# Mutating a nanobody against cellulose synthase operon protein C

The target was cellulose synthase operon protein C from Rhodoplanes serenus, possibly a single domain of it.

Target sequence: MAAEDFGQAIRFNPNDPEAFNNRCFSRAVLEQLDAALSDCNEALRLKPQYPDALDSRGLVHLKLGNADKAIADYDQALRMNPRMASALFGRGKAKLRKGDRSGGNADIDRAKGLDPTVAQEFESYGVR

Starting nanobody (numbered sequentially, without an antibody scheme): QVQLQESGGGLVQAGGSLRLSCAKSGRNPVAIMEGWFRQAPGKEREFVAAIAATFGFTNYADSVKGRFTILRDKGMNTAYLQMNSLEPEDTAVYYCAALFYDGASGEGYDFWGQGTQVTVSS

In silico complex, binder last:
Amino acid sequence: MAAEDFGQAIRFNPNDPEAFNNRCFSRAVLEQLDAALSDCNEALRLKPQYPDALDSRGLVHLKLGNADKAIADYDQALRMNPRMASALFGRGKAKLRKGDRSGGNADIDRAKGLDPTVAQEFESYGVR
Amino acid sequence: QVQLQESGGGLVQAGGSLRLSCAKSGRNPVAIMEGWFRQAPGKEREFVAAIAATFGFTNYADSVKGRFTILRDKGMNTAYLQMNSLEPEDTAVYYCAALFYDGASGEGYDFWGQGTQVTVSS
């Protein structure tokens, strides 16, 4: 069974921004990017100051190939939570895709210092 | 291939606590999502809790919010369900599940444990 089992939280509490964020993330990993974007947008509508959902939407934009929008979301998440390893790693990848090697590598190195498994985990999400 | 093994079930008095563990074995690197479900006799399986692997996002069924906490230990490749303030209505077989992404096929798939019995006596 796929991510549908983890979507049960939506059916029990449809106004729960954490459930929308978790579904956004699951859908992003499963390459259901338009649906993921819709879920992340709903999470942020319910909870506008929500670094986790900005981080998840950053991943969606990264996988959509929109490095600028990914960086914008990751920047906002990192302003609220500067030690968020996933956001640093994702921003680093987006910067590399734009040709910013020094900025991208710096973000990636900081992310690995905070979470040594972050690169392996992003690889499992389909992000090289 | 991945196998999930629950442990930590047993008999407990109402008001007590238990911690369930879900250990993953095999050569899979990291689950994307990990979760717990339960099935009481004569009832359908129901969602209890889930956690996003790297990001740590959590969801809970309304019936367990405030009493149960899902945790993940990346170093031990193990998820936990801390169950506090247990009630007889929590009596069920508890199953862990994990969602994985297969980059070769491009599809998500999940694995389930065989279950561990939790019995809460009044």

All structures and outcomes here were computed by a prediction model, and nothing was measured.

## Trial 1

E34→I in CDR1 and G108→W in CDR3 gave a poorer predicted binder. The original residues had only grazed the target, E34 at F6 and G108 at L30. The variant could not be placed reliably, so the contacts did not reveal which larger or more hydrophobic side chain was responsible.

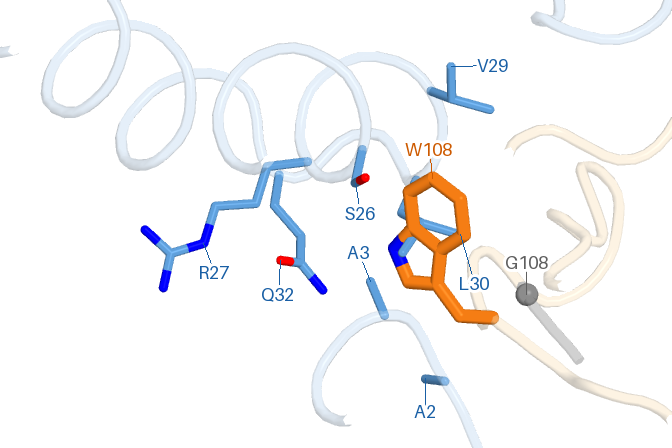
G108→W overlaid on the earlier pose near target S26, V29 and L30, with the old side chain gray, the new one orange and target residues blue. These views use one predicted model apiece and draw its polar contacts as dashes; a bond that most other predictions lack is treated as absent in the text.

## Trial 2

T54→S, F55→K and F57→Y, all in CDR2, were expected to enhance affinity greatly, and this became the working design. S54 kept threonine's hydrogen bond to target Y125 but lost the one to E121. K55 still lay against target F25, S86 and Y125, gave up F122, and added a salt bridge to target D55. Y57 retained phenylalanine's packing and added hydrogen bonds to target D55 and the D52 backbone. Polar partners for this acidic patch probably helped, though no mutation was tested alone.

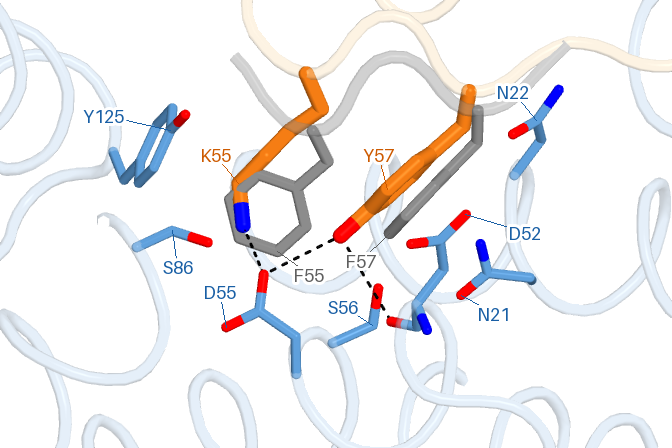
F55→K and F57→Y among target N21, D52, D55, S86 and Y125.

## Trial 3

Combining G35→V in CDR1 with Y57→H was expected to hurt. Valine reached target F6 and I10, where glycine had hardly touched F6, but framework residues F37 and F47 lost their packing on F6 and A9. Histidine hydrogen-bonded to target N21 while giving up F25 and tyrosine's hydrogen bonds. Those losses may have outweighed the gains.

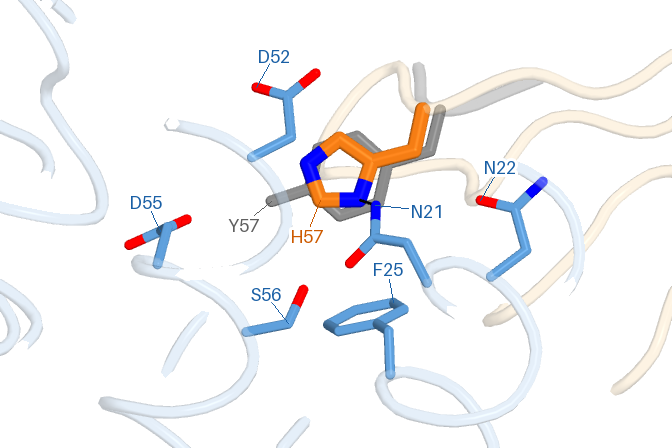
Y57→H beside target N21, F25, D52 and D55.

## Trial 4

With E34→S, Y57→K and D110→S, the nanobody was a much poorer predicted binder and had no dependable pose. The mutations removed the ring lying on target F25 and the CDR3 aspartate that hydrogen-bonded to the backbone of target M1 and A2. A lysine near the acidic patch was not enough in this combination.

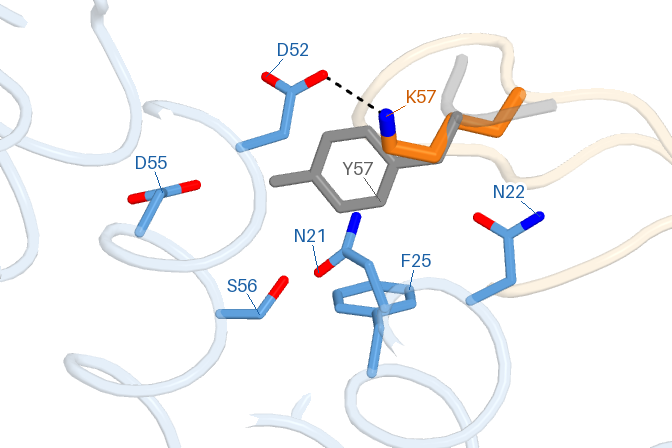
Y57→K with target N21, F25, D52 and D55.

## Trial 5

The CDR3 pair L99→D and F100→Y was expected to reduce affinity sharply. L99 had rested on target A3, while F100 had no consistent target contact. The model settled on no binding mode, but placing a charge at a hydrophobic contact was a plausible cause.

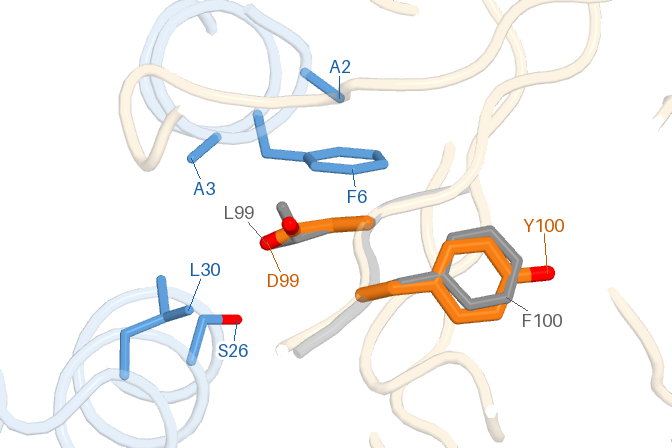
L99→D and F100→Y superimposed on the earlier pose near target A3, F6 and L30.

## Trial 6

S54→V, K55→Q and Y57→H together were expected to hurt badly, and the docking became uncertain. Valine could not supply serine's hydrogen bond to target Y125, glutamine had no charge to pair with target D55, and histidine offered a smaller ring. The combined cost may have left CDR2 poorly anchored.

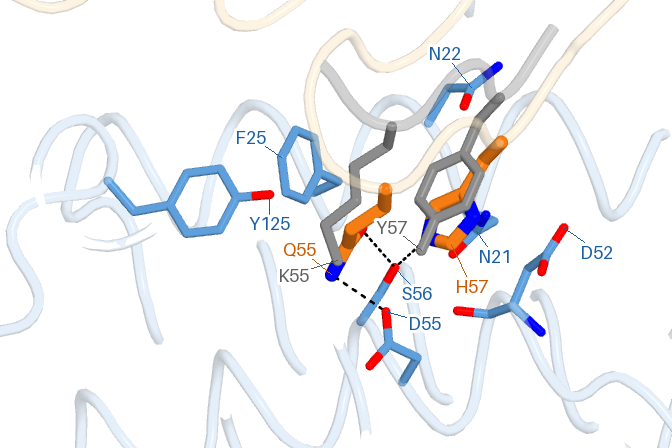
K55→Q and Y57→H near target F25, D52, D55 and Y125.

## Trial 7

M33→Q in CDR1, along with S54→L and Y57→R, produced a far poorer predicted binder with no trustworthy pose. M33 had packed against target F6 and N22, and glutamine made that position more polar. The variant also lost the hydroxyl facing target Y125 and the ring on F25, so the damage could not be traced to one site.

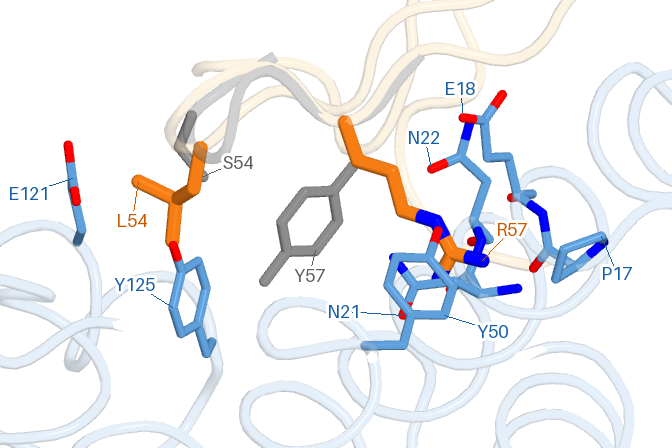
S54→L and Y57→R overlaid on the earlier pose near target N21, N22, E121 and Y125.

## Trial 8

Y57→F with A98→G in CDR3 left predicted affinity about the same, and the working design was retained. Phenylalanine kept the packing on target N21, F25 and D52 without tyrosine's hydrogen bonds, while binder K55 gained a hydrogen bond to target S86. Position 98 remained marginal to the interface. This suggested that the ring at 57 mattered more than its hydroxyl.

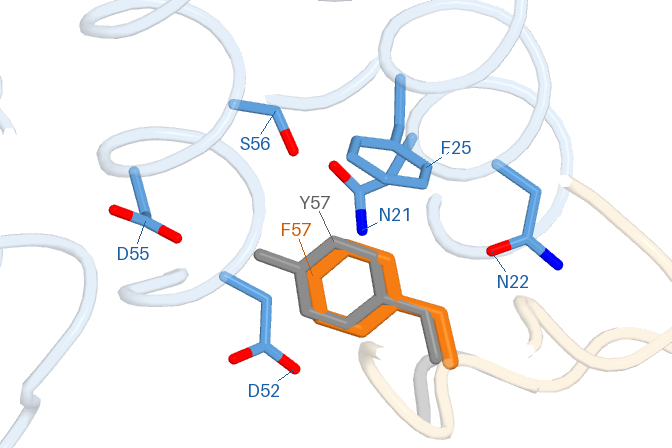
Y57→F against target N21, F25, D52 and D55.

## Trial 9

Y57→I and L99→A were expected to reduce affinity substantially. Isoleucine replaced the flat ring on target F25 with a branched chain, and alanine shortened the side chain that had reached target A3. Both plausibly cost packing, although the pose was too uncertain to confirm it.

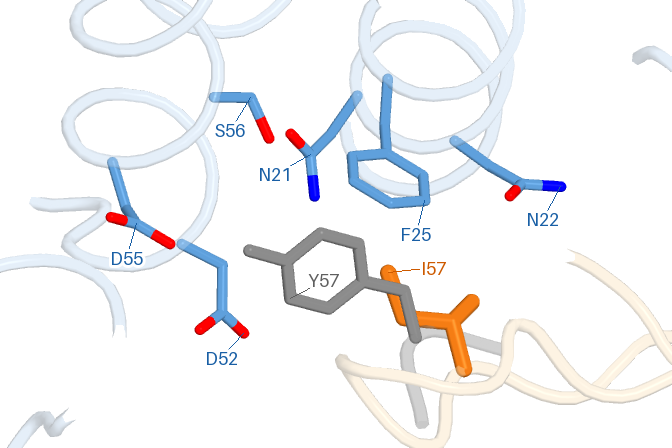
Y57→I near target N21, F25 and D52.

## Trial 10

The small changes A52→G in CDR2 and G108→A yielded a much poorer predicted binder that could not be docked reliably. Binder A52 had touched target F25, so glycine removed that contact and may have loosened the loop. The faint contact between G108 and target L30 said little about alanine's effect.

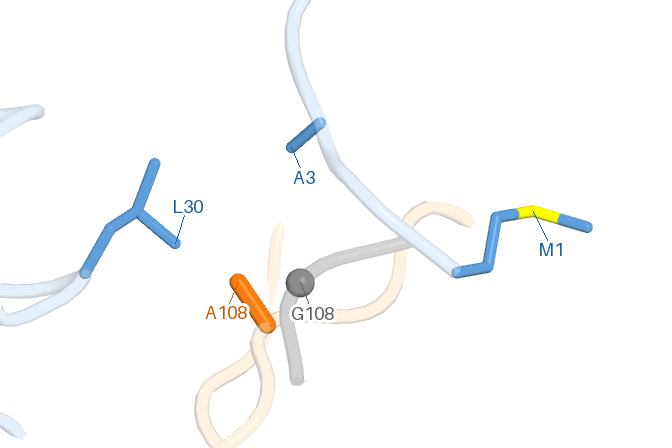
G108→A beside target M1, A3 and L30.

## Trial 11

G35→A, A52→F and D110→T were expected to hurt considerably. A35 and T110 both packed on target F6, though T110 lost aspartate's backbone hydrogen bonds to M1 and A2. F52 reached target N22 as well as F25, but binder M33 lost N22, K55 lost Y125 and Y57 lost F25. The bulky ring may have displaced its neighbors.

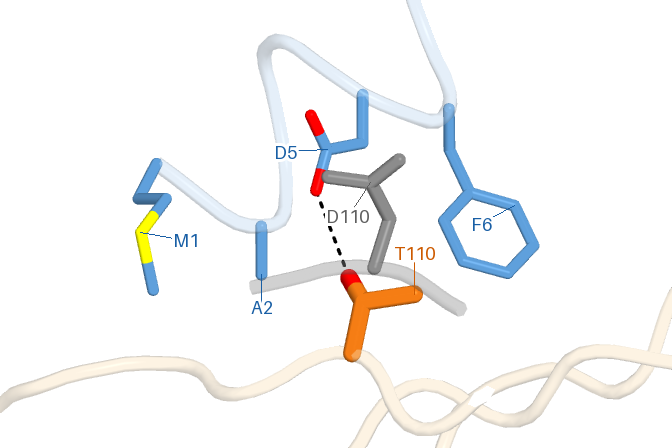
D110→T with target M1, A2, D5 and F6.

## Trial 12

A variant carrying S54→G and A98→F was a poorer predicted binder. Glycine lost the hydrogen bond to target Y125 and only brushed E121, while F98 found no lasting target contact. A new hydrogen bond from framework K74 to target T117 apparently did not compensate.

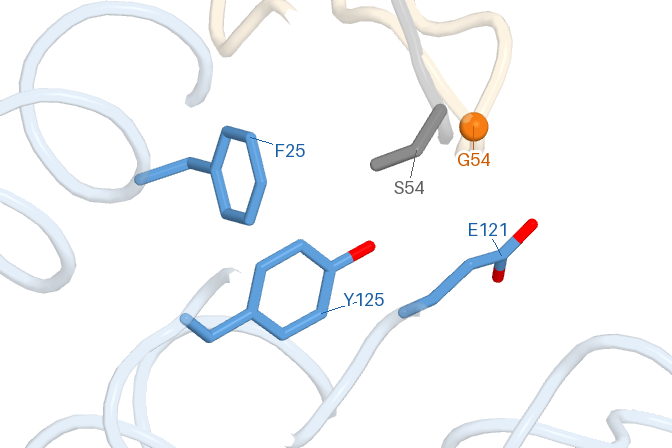
S54→G near target F25, E121 and Y125.

## Trial 13

M33→Q, E34→Y and K55→F were expected to reduce affinity steeply, and no clear pose emerged. Restoring phenylalanine at 55 removed the charge paired with target D55, and glutamine replaced the methionine on target F6. Either could have contributed, as could the added bulk at 34.

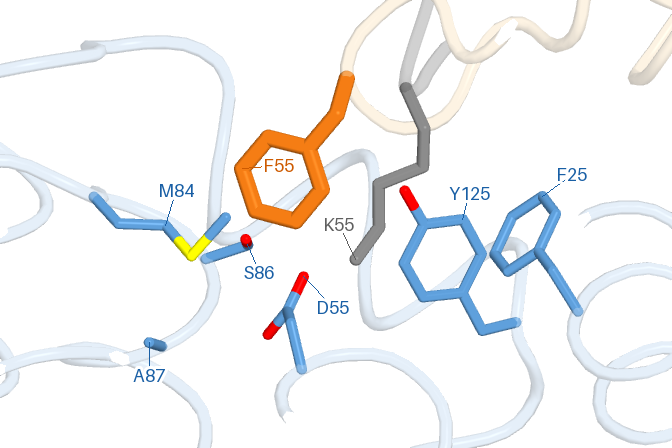
K55→F superimposed on the earlier pose near target F25, D55, S86 and Y125.

## Trial 14

In CDR3, Y101→W and D110→I were expected to hurt. Tyrosine had covered target V29 and L30, whereas tryptophan sat on L30 and E31. Isoleucine traded the backbone hydrogen bonds to target M1 and A2 for packing on F6. More hydrophobic side chains seemed not to repay the lost contacts.

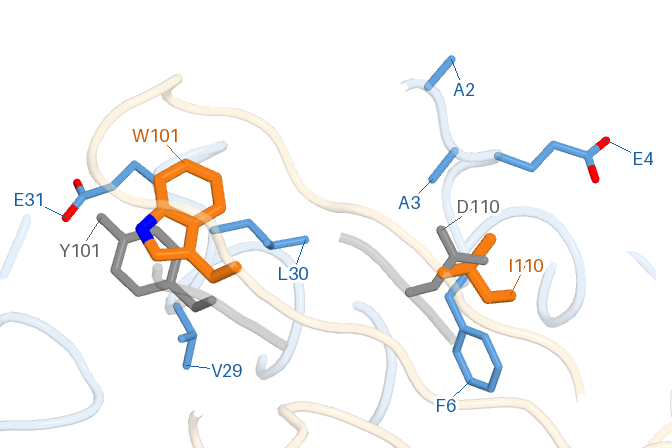
Y101→W and D110→I among target A2, F6, V29, L30 and E31.

## Trial 15

G108→R alone made a better predicted binder and was carried into the working design. Where glycine had skimmed target L30, arginine formed a salt bridge with E31 and hydrogen-bonded to the backbone of V29, S124 and Y125. Its reach and multiple hydrogen-bond donors probably outweighed the nearby positive charge of target K63.

The pose also shifted. Binder M33 moved from target N22 to S26, K55 exchanged packing on Y125 for a hydrogen bond to S86, and Y57 lost its bond to the D52 backbone.

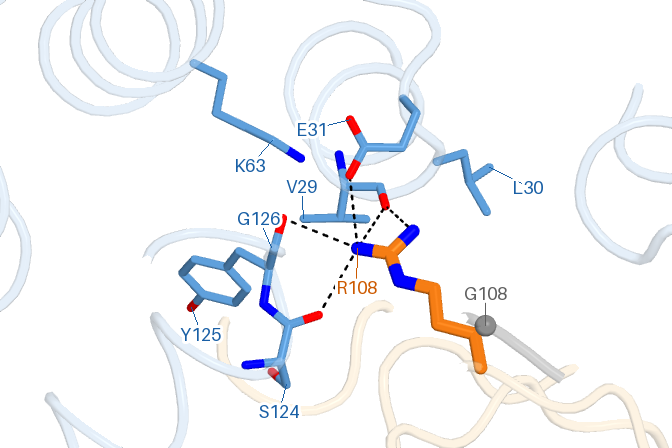
G108→R with target V29, E31, K63, S124 and Y125, showing the preceding binder overlaid on the variant's pose.

## Trial 16

A98→G and D110→H were expected to enhance affinity, and both joined the working design. In the shifted pose, binder D110 had sat close to the like-charged target D5. Histidine packed against D5 instead, while keeping the packing and backbone hydrogen bond at F6. Position 98 just grazed target F6 before and after. Relief of charge repulsion was the likelier explanation, though the two mutations were not separated.

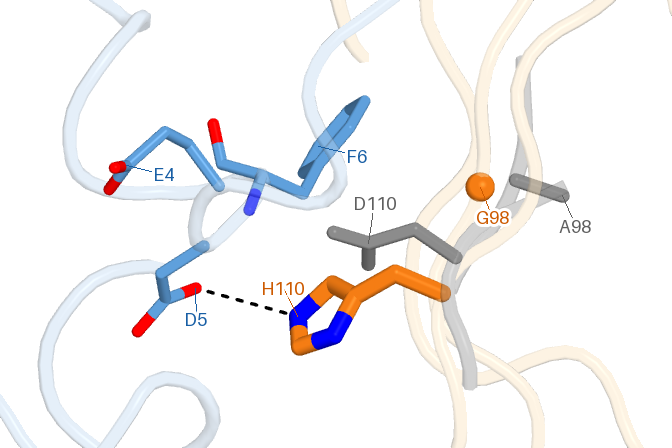
D110→H and A98→G near target E4, D5 and F6.

## Trial 17

A52→T with L99→Y was expected to help, and the pair entered the working design. Threonine kept alanine's contact with target F25 and extended to S26. Leucine had been only loosely touching target V29 and L30, whereas tyrosine packed on F6 and L30. Binder F47, N59 and D62 gained contacts with target A9, I10 and F12, respectively, although framework K65 lost its salt bridge to D16. Fuller packing against these helices probably accounted for the gain.

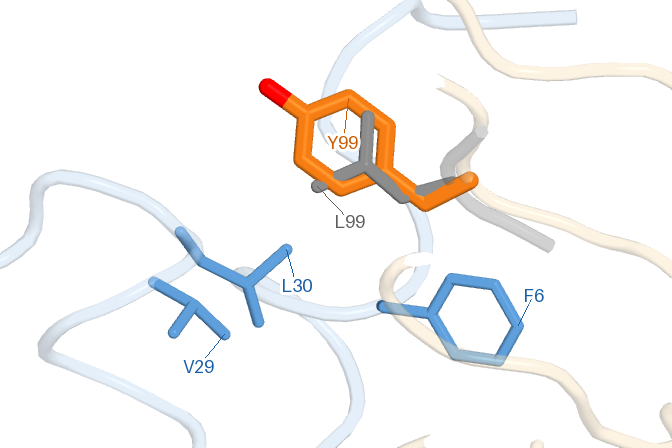
L99→Y beside target F6, V29 and L30.

## Trial 18

M33→L, the only mutation here, gave a much poorer predicted binder without a reliable pose. Methionine had packed against target F6, S26 and L30. Leucine is similarly hydrophobic but shorter and branched, so this site appeared to need methionine's reach and flexibility.

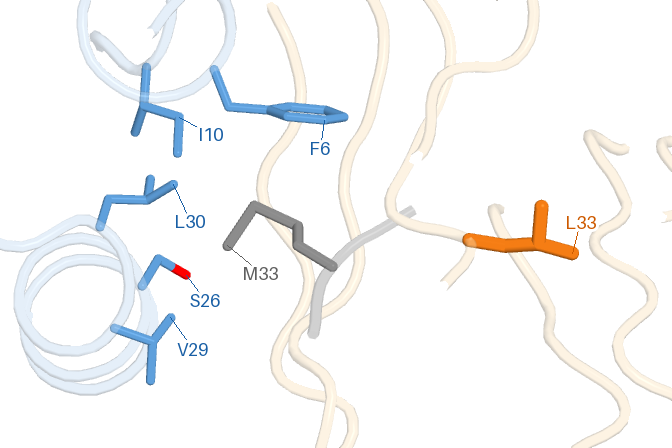
M33→L overlaid on the earlier pose among target F6, S26, V29 and L30.

## The final design and what the predictions favor

The best design came from trial 17 and was a far better predicted binder than the start, with a confidently modelled interface. It carried A52→T, T54→S, F55→K, F57→Y, A98→G, L99→Y, G108→R and D110→H.

Final sequence: QVQLQESGGGLVQAGGSLRLSCAKSGRNPVAIMEGWFRQAPGKEREFVAAITASKGYTNYADSVKGRFTILRDKGMNTAYLQMNSLEPEDTAVYYCAGYFYDGASGERYHFWGQGTQVTVSS

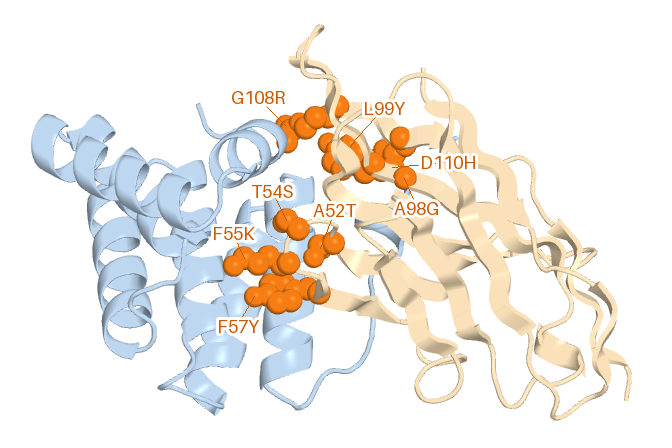
The final complex, with the target pale blue, the binder pale orange and side chains that differ from the start as orange spheres.

The predictions favored a closely fitted, largely hydrophobic center. Binder M33, F37, A50 and Y99 surrounded target F6, and F47 covered A9 and I10. Methionine at 33 had direct support from a single mutation. At target F25, the favored arrangement was a modest side chain at binder position 52 and a tyrosine or phenylalanine ring at 57.

Around that center, the predictions favored complementary polar groups: a small hydroxyl at binder position 54 for target Y125, lysine at 55 for target D55, arginine at 108 for target E31 and nearby backbone, and histidine at 110 beside target D5. Of these, only arginine's benefit was isolated.

The clearest thing to avoid was leucine at 33. Variants with glutamine at 33, glycine or phenylalanine at 52, other residues in place of the six-membered ring at 57, or aspartate or alanine at 99 also fared poorly, as did those altering 34 or 35, though always alongside other mutations. Extra bulk was no guarantee of a predicted gain, especially where existing packing or hydrogen bonds were lost with it.